Interviewer: The target is a putative integron gene cassette protein from an uncultured bacterium, with the sequence MISNVRRLTQAMASDSQIASVQRLQALFLKLHAIVSSEGGKNLVRNVSHILAILGEAEEDPALSAERVAEARGFYRSMSVVKGEFAEFHIWREDFNERLELNQPLEAIRESIWKEFESHV

The starting design, a 63-residue minibinder, is QSLAAGGFSEEAVDRFLEQMREARLEYKEELRRNPNSGGEEKEEISRRFHARLKELRDQLLSA

The two are predicted to dock like this:
Amino acid sequence: MISNVRRLTQAMASDSQIASVQRLQALFLKLHAIVSSEGGKNLVRNVSHILAILGEAEEDPALSAERVAEARGFYRSMSVVKGEFAEFHIWREDFNERLELNQPLEAIRESIWKEFESHV
Amino acid sequence: QSLAAGGFSEEAVDRFLEQMREARLEYKEELRRNPNSGGEEKEEISRRFHARLKELRDQLLSA
């Protein structure tokens, strides 16, 4: 078994993990604003749940890796099982308006992917 | 909520999400390379992209 001192030291030394939690919070707050305006109640509830998990990660750095993994799992499930997020986009009849409104959404998707799937 | 409880392996989910991302990146690149295309040409690019996303999700759900 990995010693508790080594695990606690790794968790306490993970300043990059704390910064990652803060970046994820900022990204999901932006996503929350978009789905509150353009999505439905299910998307809002799911993004709010991820924010709650990330709030727990921020409040307890010793558990932040576990909570980030939990948020990642939920985000993946929301993208697969409901299908609503996987194909979610902002519809407008005017193509230029549609493109412009979706650019921030797609940037958020890419940034979340990089935070959850990027490894150093 | 676990994706395993929904009947999806982690490998299948990883492949699906990577393919979705690749489709989104290809769409963005296609629009960038065709900045002078007309509105109907851009709509066709958009339609193909959304059809690809639906196809990928349908493939995952049918597996």

How does it sit?

Designer: Its opening loop and two helices lie against a mostly helical surface. The loop and early first helix cover the target's R76 and V80. Further along, binder R21 and R24 pair with the target's E110 and E106, while the second helix reaches target H89 and F95. Residues we mention above position 63 are the target's, and the rest are the binder's. All structures and outcomes here are a model's predictions, plausible but untested.

Interviewer: What does L3F/A5Y/L17M do?

Designer: It performs about as well as the start in silico and is not kept. F3 leaves R76, S77 and V80 for E70 and G73. Y5 fills in against R76 and S77, hydrogen-bonding to R76, while M17 shifts from R76 to S79. The gains may simply offset the losses.

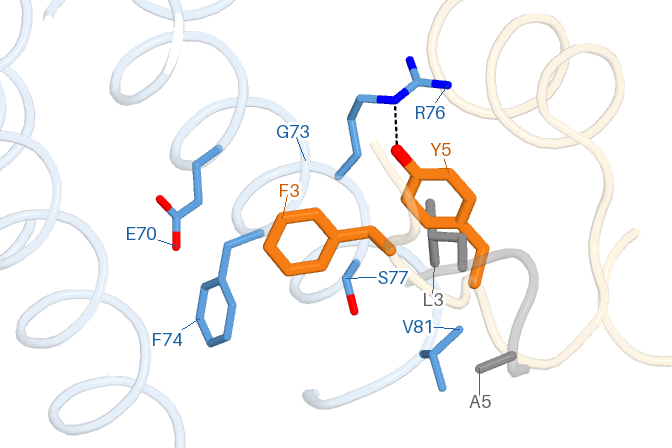
L3F and A5Y near target E70, G73, R76 and S77, with old side chains gray, new ones orange and target residues blue. Dashes in these pictures mark polar contacts in a single prediction; only those that persist from model to model count as bonds in the text.

Interviewer: And Q1R/L3M/E10K/L60F?

Designer: It underperforms the start by a wide margin in silico, with no reliable pose. E10K replaces a salt-bridge partner of R76 with a like charge, which could repel it, though the leucines covering V80 change too.

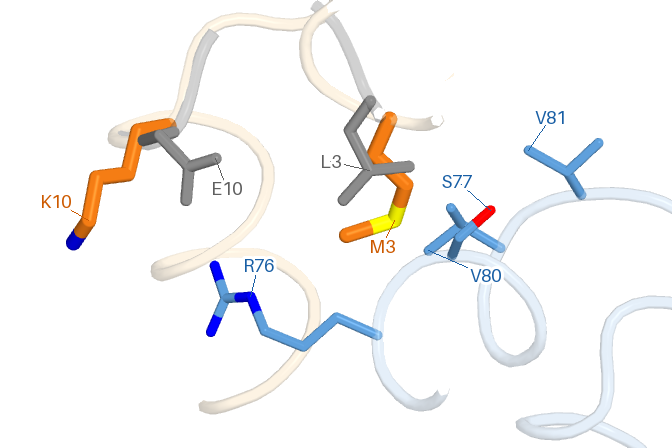
L3M and E10K beside target R76, S77, V80 and V81.

Interviewer: How about L3Y/D14W/R21F/K42W?

Designer: In silico it badly underperforms, and the model cannot place it confidently. Aromatic rings cannot replace the salt bridges from D14 to R76 and R21 to E110, and their bulk may be hard to accommodate.

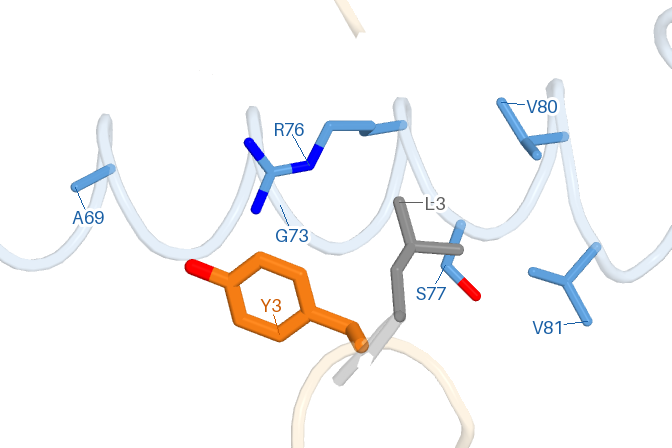
L3Y near target G73, R76, S77 and V80.

Interviewer: What happens with L3Y/V13Y/R24E?

Designer: This also underperforms heavily in silico, without a dependable pose. R24 normally hydrogen-bonds to the backbone of A86 and pairs with E106, which glutamate would probably repel. Tyrosine may also crowd V13's place against R76 and V80.

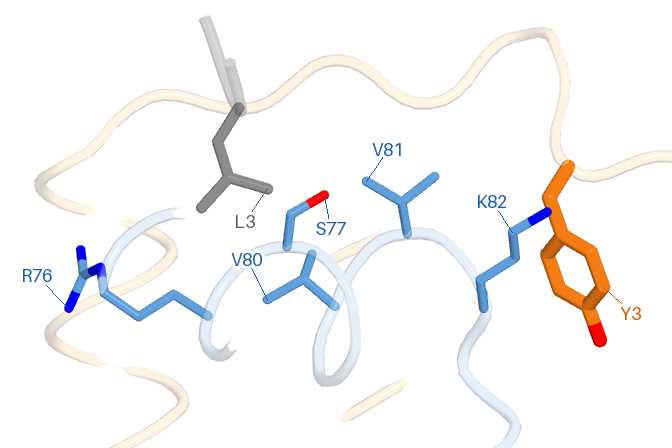
L3Y laid onto the earlier pose, near target R76, S77 and V80.

Interviewer: And L3F/R21H/R24H/K54R?

Designer: It greatly underperforms in silico, and its placement is uncertain. Histidine is shorter than arginine and mostly uncharged, so the bridges to E110 and E106 are probably both forfeited.

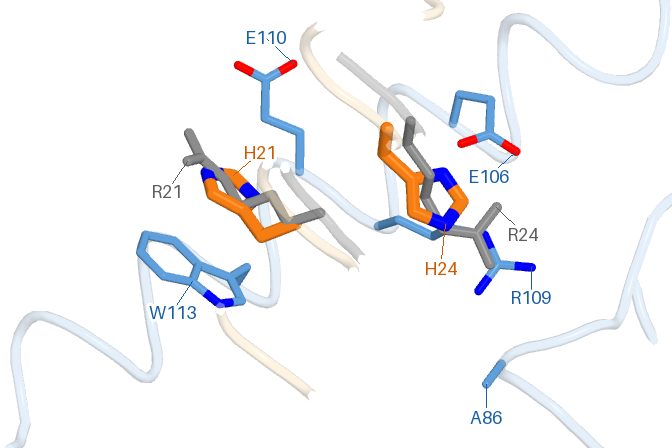
R24H and R21H with target A86, E106, R109, E110 and W113.

Interviewer: What about L3F/E10P/R24M?

Designer: It severely underperforms the start in silico, again with no trustworthy pose. Methionine lacks R24's charge and side-chain hydrogen-bond donors, while proline removes E10's pairing with R76 and may disturb the helix. Either could matter.

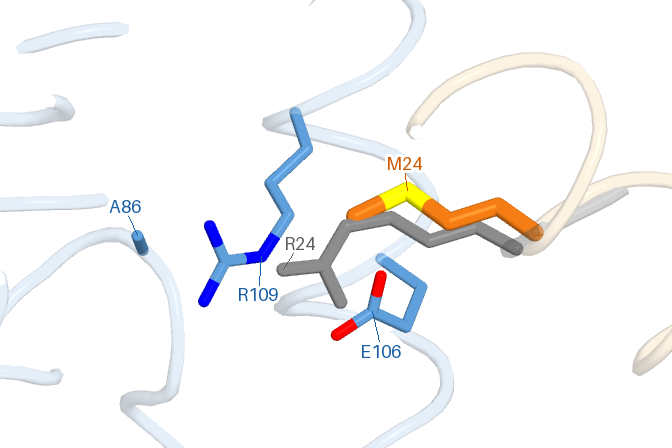
R24M laid onto the earlier pose, beside target A86, E106 and R109.

Interviewer: How does L3F/A5Y/E18R/R21H fare?

Designer: It outperforms the start in silico and becomes the best design so far. F3 moves to E70 and G73, and Y5 lies against R76 and S77, hydrogen-bonding to R76. R18, at a position previously without steady contact, joins H21 against W113, whose ring suits both side chains. Position 21 loses its bridge to E110, but K28 takes that over. E10's bridge to R76 also goes. The loop substitutions brought no net gain alongside L17M, so the changes near W113 may contribute, though none is isolated.

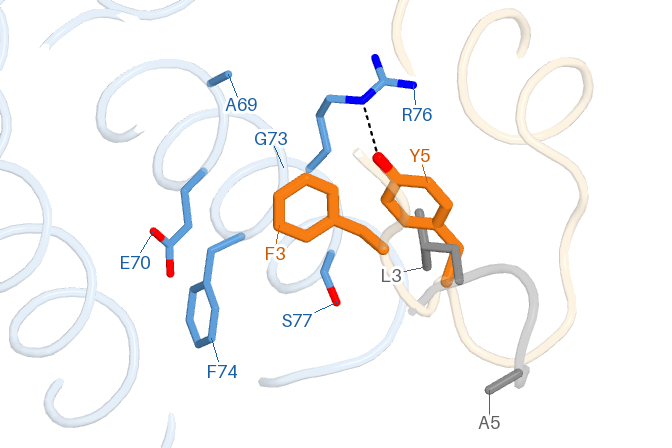
L3F and A5Y near target E70, G73, R76 and S77, with the old binder laid onto the new pose.

Interviewer: From there, what does Q1F/A4S/V13L do?

Designer: It underperforms the best design so far in silico. F1 finds no steady partner, and S4 only grazes S77, as alanine did. Position 13 trades V80 for R76, and R57 loses its hydrogen bond to V80's backbone. The longer leucine may fit this spot less well.

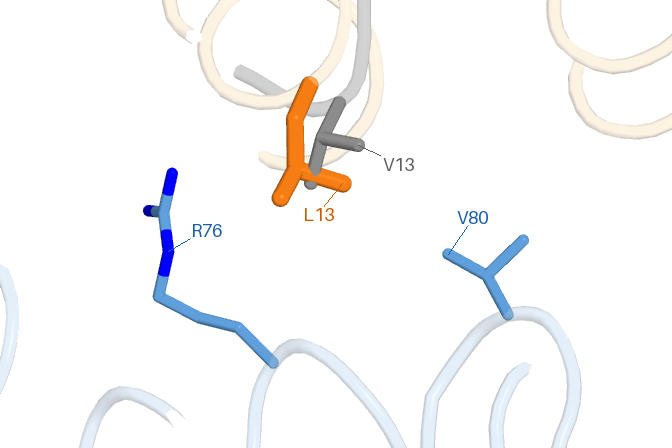
V13L beside target R76 and V80.

Interviewer: And G6P/D14N/K28R/L60A?

Designer: The design underperforms sharply in silico. N14 reduces a salt bridge with R76 to a hydrogen bond, and A60 loses leucine's light touch on V80. R28 keeps the bridge to E110, and P6 still just brushes V81. Elsewhere, F16 leaves A86 and R57 loses its backbone bond to V80. The missing charge at 14 is one plausible cause.

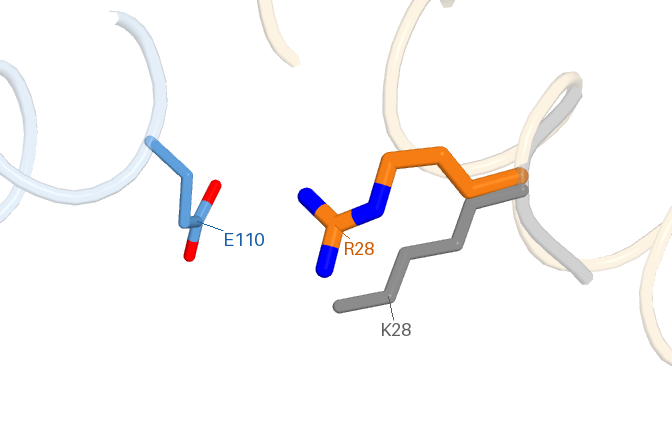
K28R beside target E110.

Interviewer: What comes of L17M/S46V/L61D?

Designer: This one outperforms in silico and is carried forward as the best design so far. Flexible M17 reaches Y75 and S79 as well as R76. V46 offers F95 a more hydrophobic neighbour than serine, and D61 forms a salt bridge with K82 where leucine had no steady contact. F49 gains contact with E106, although the E43–R98 and R57–E87 bridges go. All three substitutions look chemically suitable, so none gets sole credit.

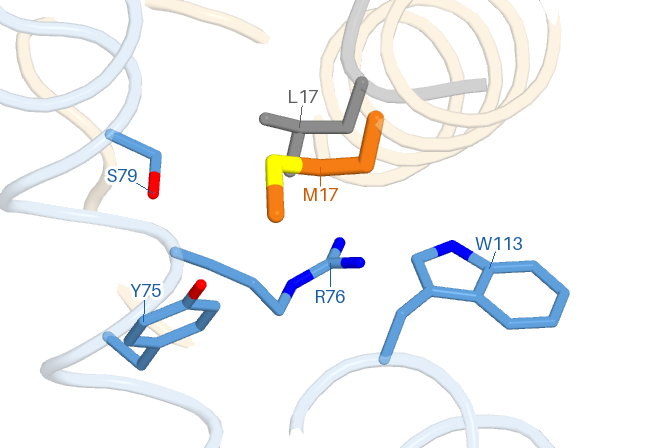
L17M among target Y75, R76, S79 and W113.

Interviewer: What about E10W/D14Q/M20W/H50L?

Designer: In silico it underperforms the best design so far by a long way. W10 rests on R76, W20 extends from A86 to F85 and R109, and L50 stays on H89. But Q14 gives up the salt bridge to R76, and Y5 loses its hydrogen bond there. Extra bulk apparently fails to replace those polar contacts.

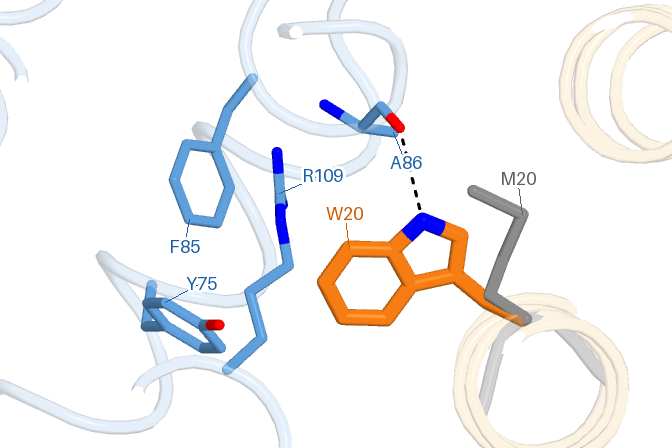
M20W near target Y75, F85, A86 and R109.

Interviewer: And G6H/E30A/H50F?

Designer: It roughly ties in silico and is not kept. H6 adds hydrogen bonds to S77 and packing against V80 and V81, where glycine had no steady contact. F50 stays against H89, and position 30 remains off the interface. Losing the D58–K82 bridge and F49's contact with E106 may cancel the gains.

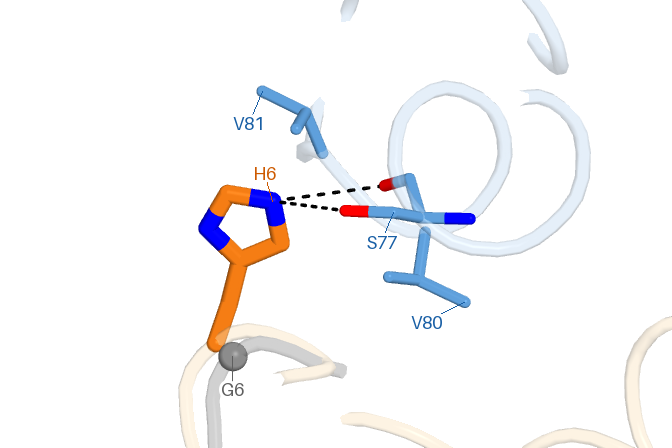
G6H beside target S77, V80 and V81.

Interviewer: How does V13N/R18V/H21R/R57V do?

Designer: It drastically underperforms in silico, with no credible pose. Asparagine puts a polar group where V13 meets V80. Valine at 57 cannot reproduce arginine's hydrogen bond to V80's backbone and is unlikely to reach across K82 and E87. Both neighbours of W113 change too, so the cause is unresolved.

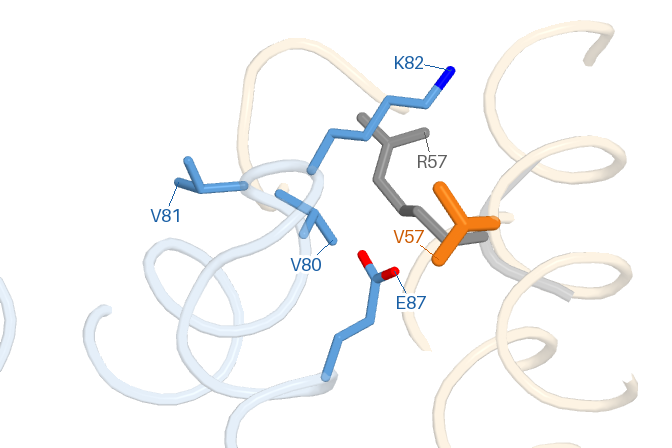
R57V laid onto the earlier pose, near target V80, V81, K82 and E87.

Interviewer: What does Y5H/E10Y/D61E change?

Designer: Performance is about level in silico, so the best design so far stands. H5 still lies against G73 and R76 but hydrogen-bonds to S77 instead. Y10 hardly contacts R76, much like the glutamate before it. E61 loses the bridge to K82, suggesting that this pairing is dispensable here.

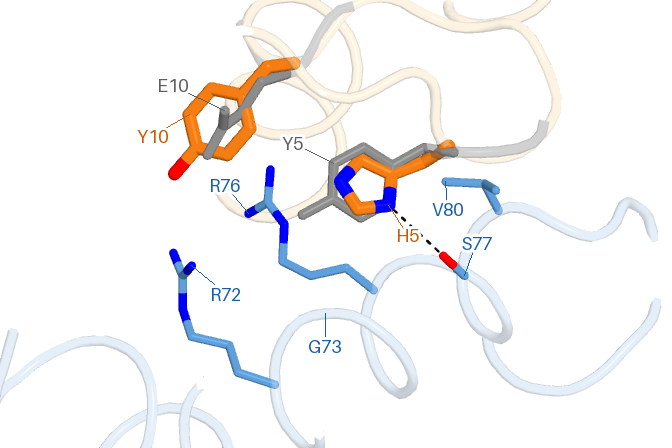
Y5H and E10Y near target G73, R76 and S77.

Interviewer: And V13E/F16R/K42E/L60F?

Designer: It underperforms markedly in silico, and no pose is convincing. Charges replace two hydrophobic side chains against V80, probably a costly burial, while a third, L60, grows bulkier. K42E also reverses the charge beside F95.

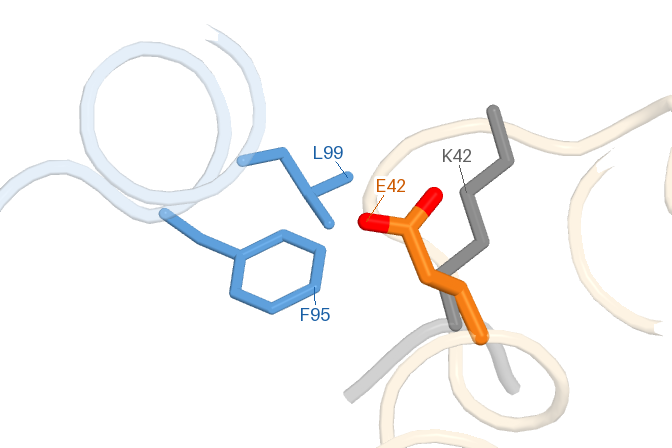
K42E laid onto the earlier pose, near target F95 and L99.

Interviewer: What about Y5W/R24Y/K54Y/D61S?

Designer: This design strongly underperforms in silico. W5 keeps S77 but loses G73 and R76. Y24 hydrogen-bonds to E110 and the backbone of E106, but gives up arginine's salt bridge and its bond to A86. Y54 gains packing on E87, while S61 loses K82. The new aromatic contacts seem a poor exchange for the old polar ones.

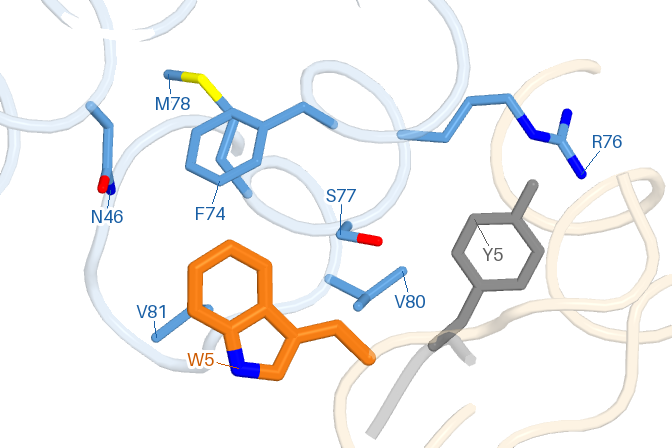
Y5W near target R76, S77, V80 and V81.

Interviewer: Which design is best overall?

Designer: The one carrying L3F/A5Y/L17M/E18R/R21H/S46V/L61D, which outperforms the start in silico and has a confidently predicted interface. Its sequence is QSFAYGGFSEEAVDRFMRQMHEARLEYKEELRRNPNSGGEEKEEIVRRFHARLKELRDQLDSA

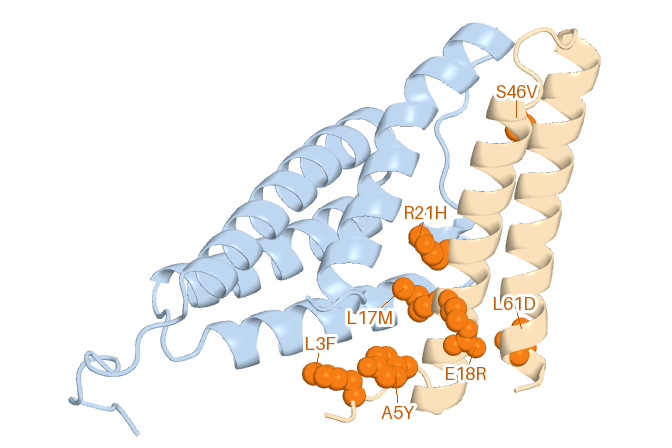
The final complex, with the target pale blue, the binder pale orange and side chains that differ from the start as orange spheres.

Interviewer: So what does this target want from a binder?

Designer: The predictions favor a hydrophobic cover for target V80, supplied by binder F8, V13, F16 and L60, with R57 bonding to its backbone. Beside it, target R76 suits an acid at 14, a hydrogen-bonding ring at 5 and a flexible methionine at 17. They also favor arginine at 24 for A86 and E106, a positive charge at 28 for E110, histidine at 21 against W113, and valine at 46 against F95. Target H89 accepts histidine or phenylalanine at 50, while an acid at 61 for K82 appears optional.

They argue against neutralizing D14, replacing R24, or putting charged, polar or larger side chains at 13. Every design with such a substitution underperforms in silico, though always with other changes alongside. Added contacts alone are a poor guide, especially when large rings come at the expense of the salt bridges to R76 and E106.